Biochemist: The target is VorC, a ketoisovalerate oxidoreductase subunit from Methanothermobacter marburgensis.

Target sequence: MKKAYPVINRVECKACERCIIACPRKVLYMSNKINERGYHYVEYRGEGCNGCGNCYYTCPEINAIEVHIERCEDGDTDG

Starting minibinder, 89 residues: GPPSSPNRIVREAAKELKPLVLKAVKENGMSEDDRMELIYLVKKSLFIIQQKELGEDAVKEIKKAVKKAGKLGKDALLKAIKKVVKKLQ

Here is the predicted structure of the unmutated complex.
Amino acid sequence: MKKAYPVINRVECKACERCIIACPRKVLYMSNKINERGYHYVEYRGEGCNGCGNCYYTCPEINAIEVHIERCEDGDTDG
Amino acid sequence: GPPSSPNRIVREAAKELKPLVLKAVKENGMSEDDRMELIYLVKKSLFIIQQKELGEDAVKEIKKAVKKAGKLGKDALLKAIKKVVKKLQ
Repeated sequence: MKKAYPVINRVECKACERCIIACPRKVLYMSNKINERGYHYVEYRGEGCNGCGNCYYTCPEINAIEVHIERCEDGDTDG
Repeated sequence: GPPSSPNRIVREAAKELKPLVLKAVKENGMSEDDRMELIYLVKKSLFIIQQKELGEDAVKEIKKAVKKAGKLGKDALLKAIKKVVKKLQ
């Protein structure tokens, strides 16, 4: 089983909101904070990503969004 | 130490590819549509590398294609990146 989540490179985000609109799980939102370039960058709420990559593909910046995939061999948890 | 994670590999690849892609776009006078297609194809190749855990050798294929085909015109560049995507799949 794999665990997926988006990682936002805050300094590269230009607040176009495409990723928020494209996310079927609605796990992205605009921060109250601004990055060094004056943009309210996008943040991940911390859970719920399904790894589809829509946010990554729709973003016009090459390196503003990553979709991290972490392999979990057994997939079982007691928590 | 521990092996580089697929996430770290594609993060570093995106950093390195950004200037190469932007240079190729500028040198070939690519339209906004062509630029967006190139960026999409590069992103698709990186995503495949990440999902299949293919490693840095696969990243080198993308960088080589952008560098070499970027000198040959936009059609050659897009064709070369499409070929890389297909090979990785």

Where do they meet?

Structural biologist: The target offers helical Glu12, Tyr56 and Tyr57, a loop from Cys59 to Asn63, and a strand from Glu66 to Ile69, all facing the binder's first two helices. Every structure and outcome here is computed, not measured. Each variant mutates the incumbent, the best binder so far, and is compared with it.

Biochemist: Briefly, how does Arg11Lys/Ala14Leu/Lys43Arg/Phe47Asn change binding?

Structural biologist: It is predicted to erode binding severely. Originally, binder Arg11 pairs with target Glu66, Ala14 meets target Asn63, and Lys43 and Phe47 lie against both target tyrosines. The variant has no reliable placement, and no single mutation can be blamed.

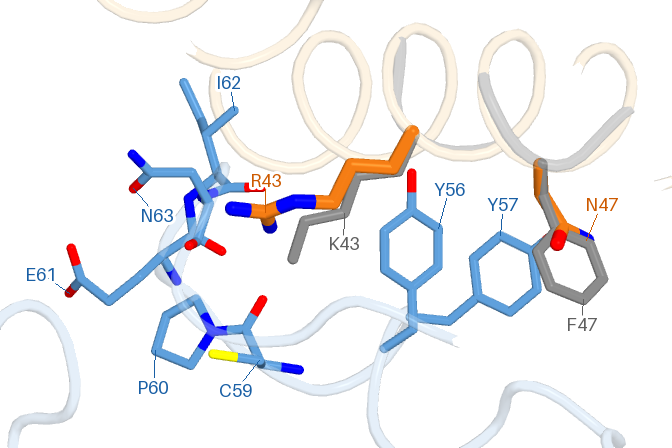
Lys43Arg/Phe47Asn overlaid on the earlier pose, with old side chains gray, new ones orange, and target residues, including Tyr56 and Tyr57, blue. Only one of the repeated predictions is pictured each time, with dashes for its possible hydrogen bonds; the text follows the consensus of the predictions, so the two can differ.

Biochemist: Might Ala14Lys bind more poorly?

Structural biologist: Yes, far poorer binding is expected, with no convincing pose. The small alanine on helix 1 rests against target Asn63, where a long, charged lysine may not fit.

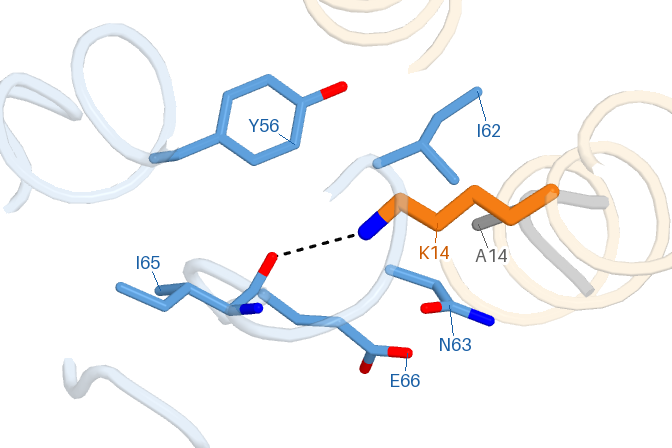
Ala14Lys beside target Ile62 and Asn63.

Biochemist: What does Ala14Ser/Lys18Glu/Ile39Arg/Lys44Ile mean for engagement?

Structural biologist: Much weaker predicted engagement. Binder Lys18 normally forms a salt bridge with target Glu12 and joins binder Ile39 against target Ile62. Charge reversal and lost hydrophobic packing could both hurt, though no dependable pose shows this.

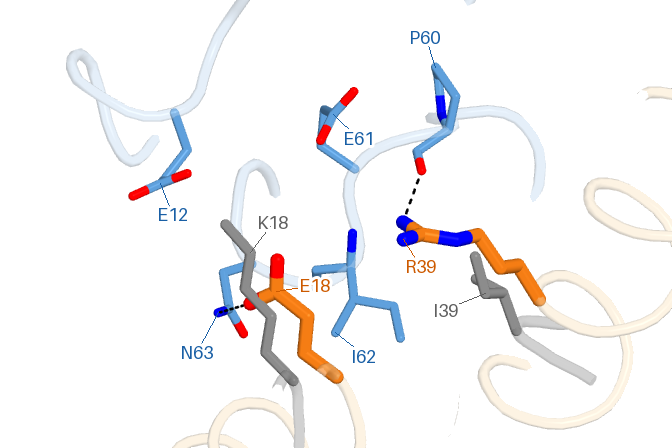
Lys18Glu/Ile39Arg near target Glu12 and Ile62.

Biochemist: Which way does Asn7Met/Ile39Tyr/Lys43Ile/Lys44His push binding?

Structural biologist: Sharply downward in the prediction, leaving the placement uncertain. Binder Lys43 hydrogen-bonds to the target backbone at Tyr56, Cys59 and Glu61. An isoleucine side chain cannot, although the other mutations may contribute.

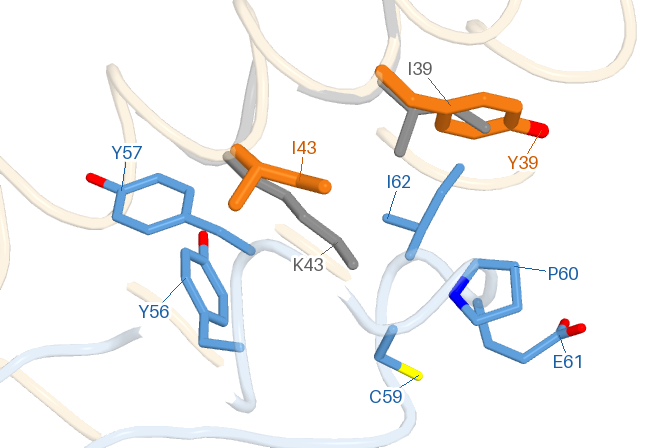
Ile39Tyr/Lys43Ile overlaid on the earlier pose, near target Tyr56, Cys59 and Ile62.

Biochemist: Can you help me understand how Glu53Thr affects recognition?

Structural biologist: Predicted recognition looks essentially the same, so the incumbent stays. This binder loop glutamate only grazes target Arg71, and threonine makes no lasting contact, so there seems little to lose.

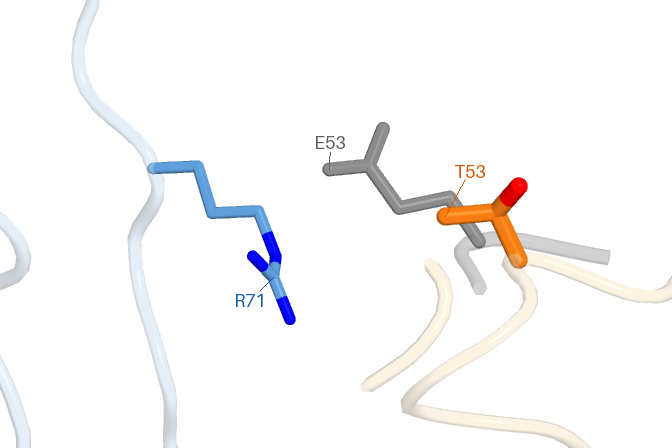
Glu53Thr near target Arg71.

Biochemist: Is Asn7Phe/Lys43Arg/Lys44Arg/Glu53Ile predicted to improve on the incumbent?

Structural biologist: No, it is a large step backward, without a trustworthy pose. Arginine keeps the charge of binder Lys43, but its broad, flat tip may suit the target's backbone oxygens less well. That mutation is not isolated here.

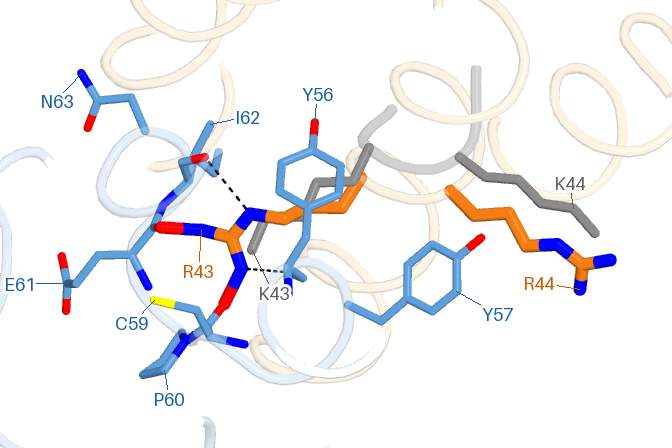
Lys43Arg/Lys44Arg near target Tyr56, Tyr57 and Glu61.

Biochemist: How does Arg11Pro/Tyr40Ala/Gln51Glu/Ala58Thr change binding?

Structural biologist: It erodes predicted binding. Binder Pro11 still touches target Glu66 but lacks arginine's salt bridge and its hydrogen bond to target His68. Binder Ala40 only brushes target Tyr57, where tyrosine packed, and Glu51 loses glutamine's contact with target Ile69. Binder position 58 has no steady partner either way.

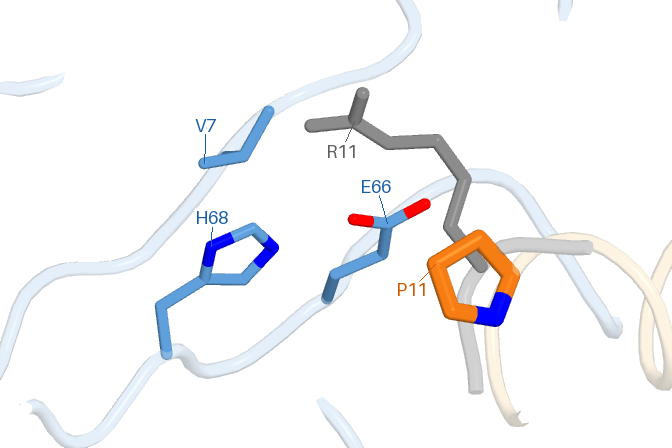
Arg11Pro beside target Glu66 and His68.

Biochemist: Should we expect poorer binding from Phe47Asp?

Structural biologist: Yes, poorer binding is expected. Phenylalanine lies against target Tyr56, Tyr57 and Val67, whereas aspartate keeps only Tyr57, adding a hydrogen bond to it. The binder shifts and rearranges its helix 1 contacts, suggesting that a small, charged group suits this hydrophobic patch poorly.

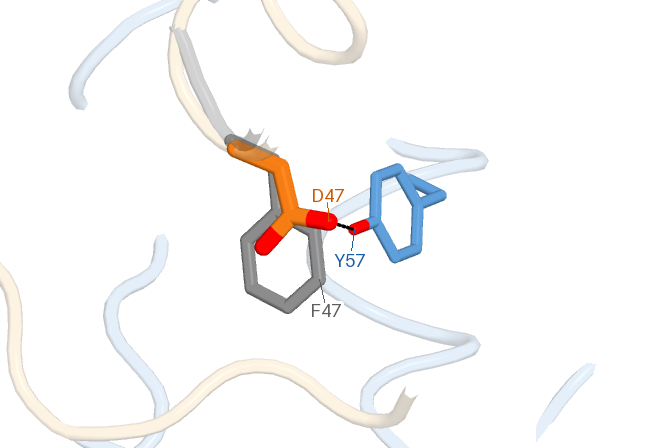
Phe47Asp beside target Tyr57, with the old binder overlaid on the new pose.

Biochemist: What is the consequence of Lys18Gln for engagement?

Structural biologist: Weaker engagement is predicted, with no settled pose. Neutral glutamine cannot reproduce the salt bridge to target Glu12, which suggests the charge matters.

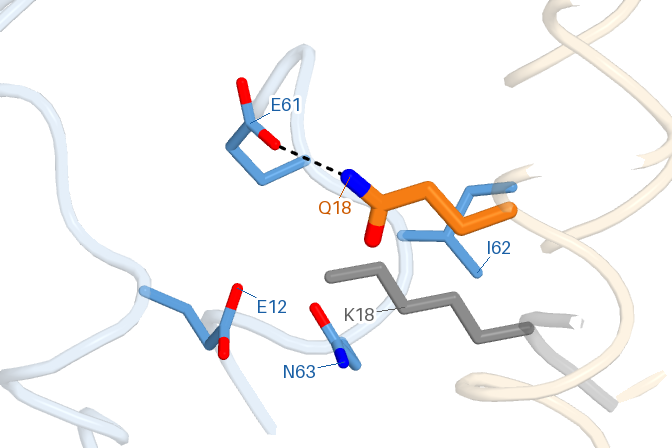
Lys18Gln near target Glu12 and Ile62.

Biochemist: In which direction does Asn7Thr/Ile39Tyr/Lys43Trp/Leu46Met move binding?

Structural biologist: Steeply downward, as modelled. No credible pose emerges. Tryptophan removes the amino group that binder Lys43 offers the target backbone, and both new aromatics might crowd the loop, but their effects cannot be separated.

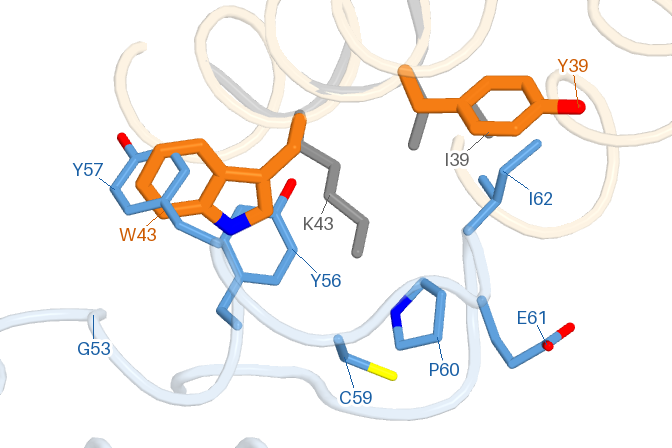
Ile39Tyr/Lys43Trp overlaid on the earlier pose, near target Tyr56, Pro60 and Ile62.

Biochemist: How does Arg11Pro alone affect recognition?

Structural biologist: Predicted recognition suffers. Proline scarcely reaches target Glu66, the salt bridge disappears, and binder positions 7 and 11 both lose target His68. Proline may also distort helix 1.

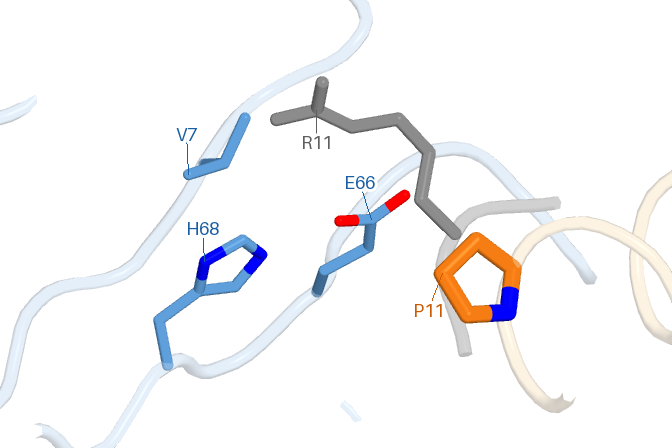
Arg11Pro with target Val7, Glu66 and His68.

Biochemist: Is Phe47Met predicted to beat the incumbent?

Structural biologist: Yes, an improvement, and it becomes the incumbent. Methionine keeps target Tyr56 and Tyr57 while giving up Val67; perhaps its flexible, nonpolar chain fits the rings better. Elsewhere, binder Ser5 meets target His68 and hydrogen-bonds to the Ile69 backbone, binder Pro6 meets target Glu66, and binder Asn7 leaves target His68.

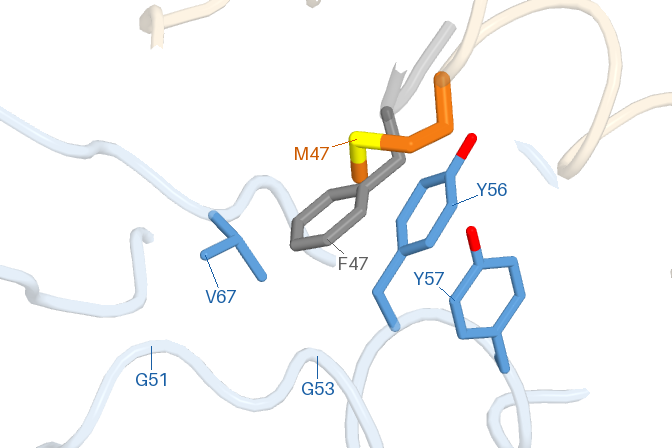
Phe47Met among target Tyr56, Tyr57 and Val67.

Biochemist: What does Asn7Ile do to binding?

Structural biologist: It boosts predicted binding and is carried forward. Isoleucine rests on target His68, where asparagine no longer holds, while the new contacts of binder Ser5 and Pro6 disappear. Nonpolar packing against that ring may be worth more.

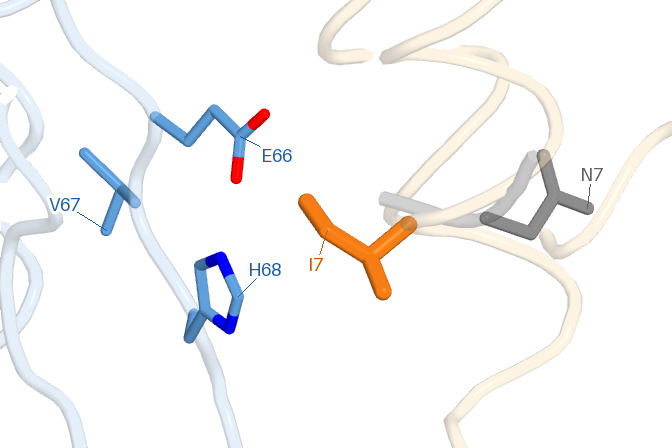
Asn7Ile beside target Glu66 and His68.

Biochemist: Might Arg35Gly/Met36Leu/Glu37Lys/Gln51Leu bind more poorly?

Structural biologist: No, it is expected to bind better, and all four mutations are kept. Binder Gly35 drops a glancing contact with target Pro60, while binder Leu36 packs there as methionine does. Binder Lys37 remains without a partner, and position 51, by now disengaged, just reaches target Ile69 as leucine. These small changes do not explain the gain.

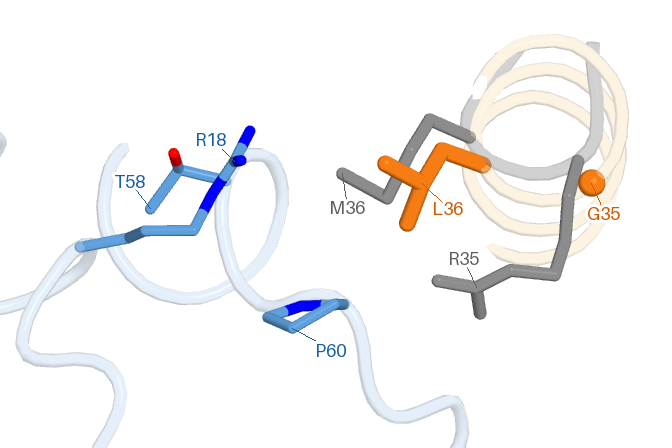
Arg35Gly/Met36Leu near target Arg18, Thr58 and Pro60.

Biochemist: What do you predict for engagement with Lys43Tyr?

Structural biologist: Much weaker computed engagement, and no reliable pose. This single mutation isolates binder Lys43, supporting the inference that its hydrogen bonds to the target backbone anchor the interface.

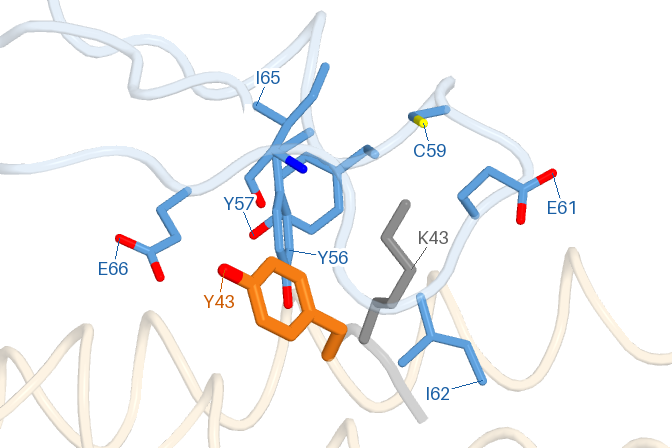
Lys43Tyr overlaid on the earlier pose, near target Tyr56, Cys59 and Glu61.

Biochemist: Where does Val66Ile push binding?

Structural biologist: Nowhere; predicted binding stays put, as does the incumbent. Neither side chain at this position on binder helix 3 makes lasting contact with the target.

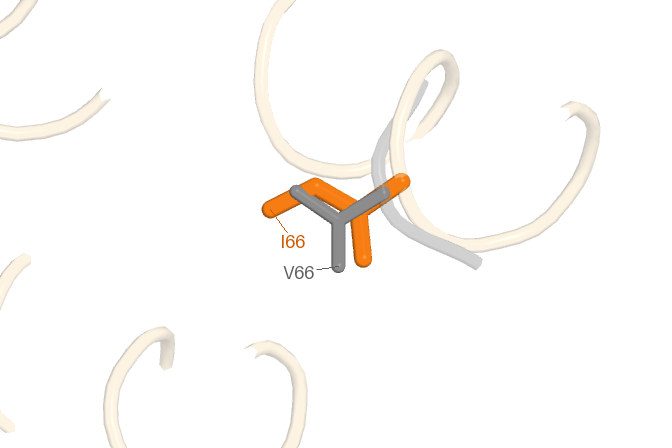
Val66Ile, with no target residue close enough to draw.

Biochemist: I wonder how Lys18Tyr affects recognition.

Structural biologist: Predicted recognition suffers greatly. Tyrosine still lies against target Ile62, but the salt bridge to target Glu12 is gone. Binder Arg11 and Ala14 also lose their packing against target Glu66 and Asn63, respectively. As with glutamine, the missing charge is a plausible cause.

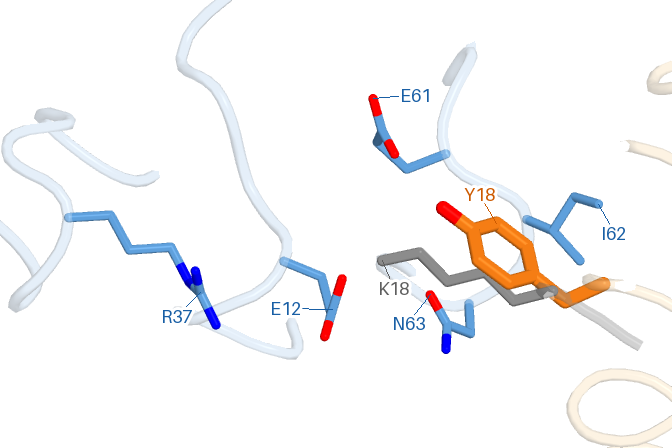
Lys18Tyr near target Glu12 and Ile62.

Biochemist: Which design is best overall?

Structural biologist: The one carrying Asn7Ile/Arg35Gly/Met36Leu/Glu37Lys/Phe47Met/Gln51Leu. It is predicted to be far better than the start, with a confidently modelled interface.

Its sequence: GPPSSPIRIVREAAKELKPLVLKAVKENGMSEDDGLKLIYLVKKSLMIIQLKELGEDAVKEIKKAVKKAGKLGKDALLKAIKKVVKKLQ

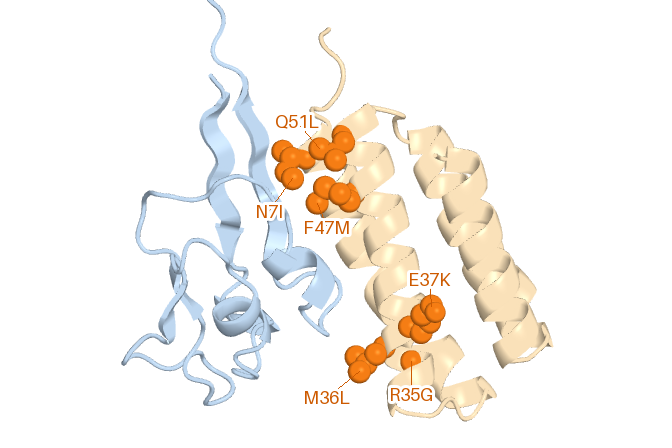
The whole final complex, with the target pale blue, the binder pale orange, and side chains that differ from the start as orange spheres.

Biochemist: So what does this target want from a binder?

Structural biologist: The predictions favor three positive binder residues: Lys43 for the target backbone at Tyr56, Cys59 and Glu61, Lys18 for target Glu12, and Arg11 for target Glu66.

Around these, they favor nonpolar packing: binder Met47 against the two tyrosines and Ile7 against target His68, each an improvement on its own, with a small Ala14 beside target Asn63. The best design also sets binder Val21 and Ile39 against target Ile62, Leu36 against target Pro60 and Tyr40 against target Tyr57, while binder Gln50 hydrogen-bonds to the target's Val67 backbone, though none of those is tested alone.

They disfavor replacing either of those lysines, or giving the binder proline at 11, lysine at 14 or aspartate at 47.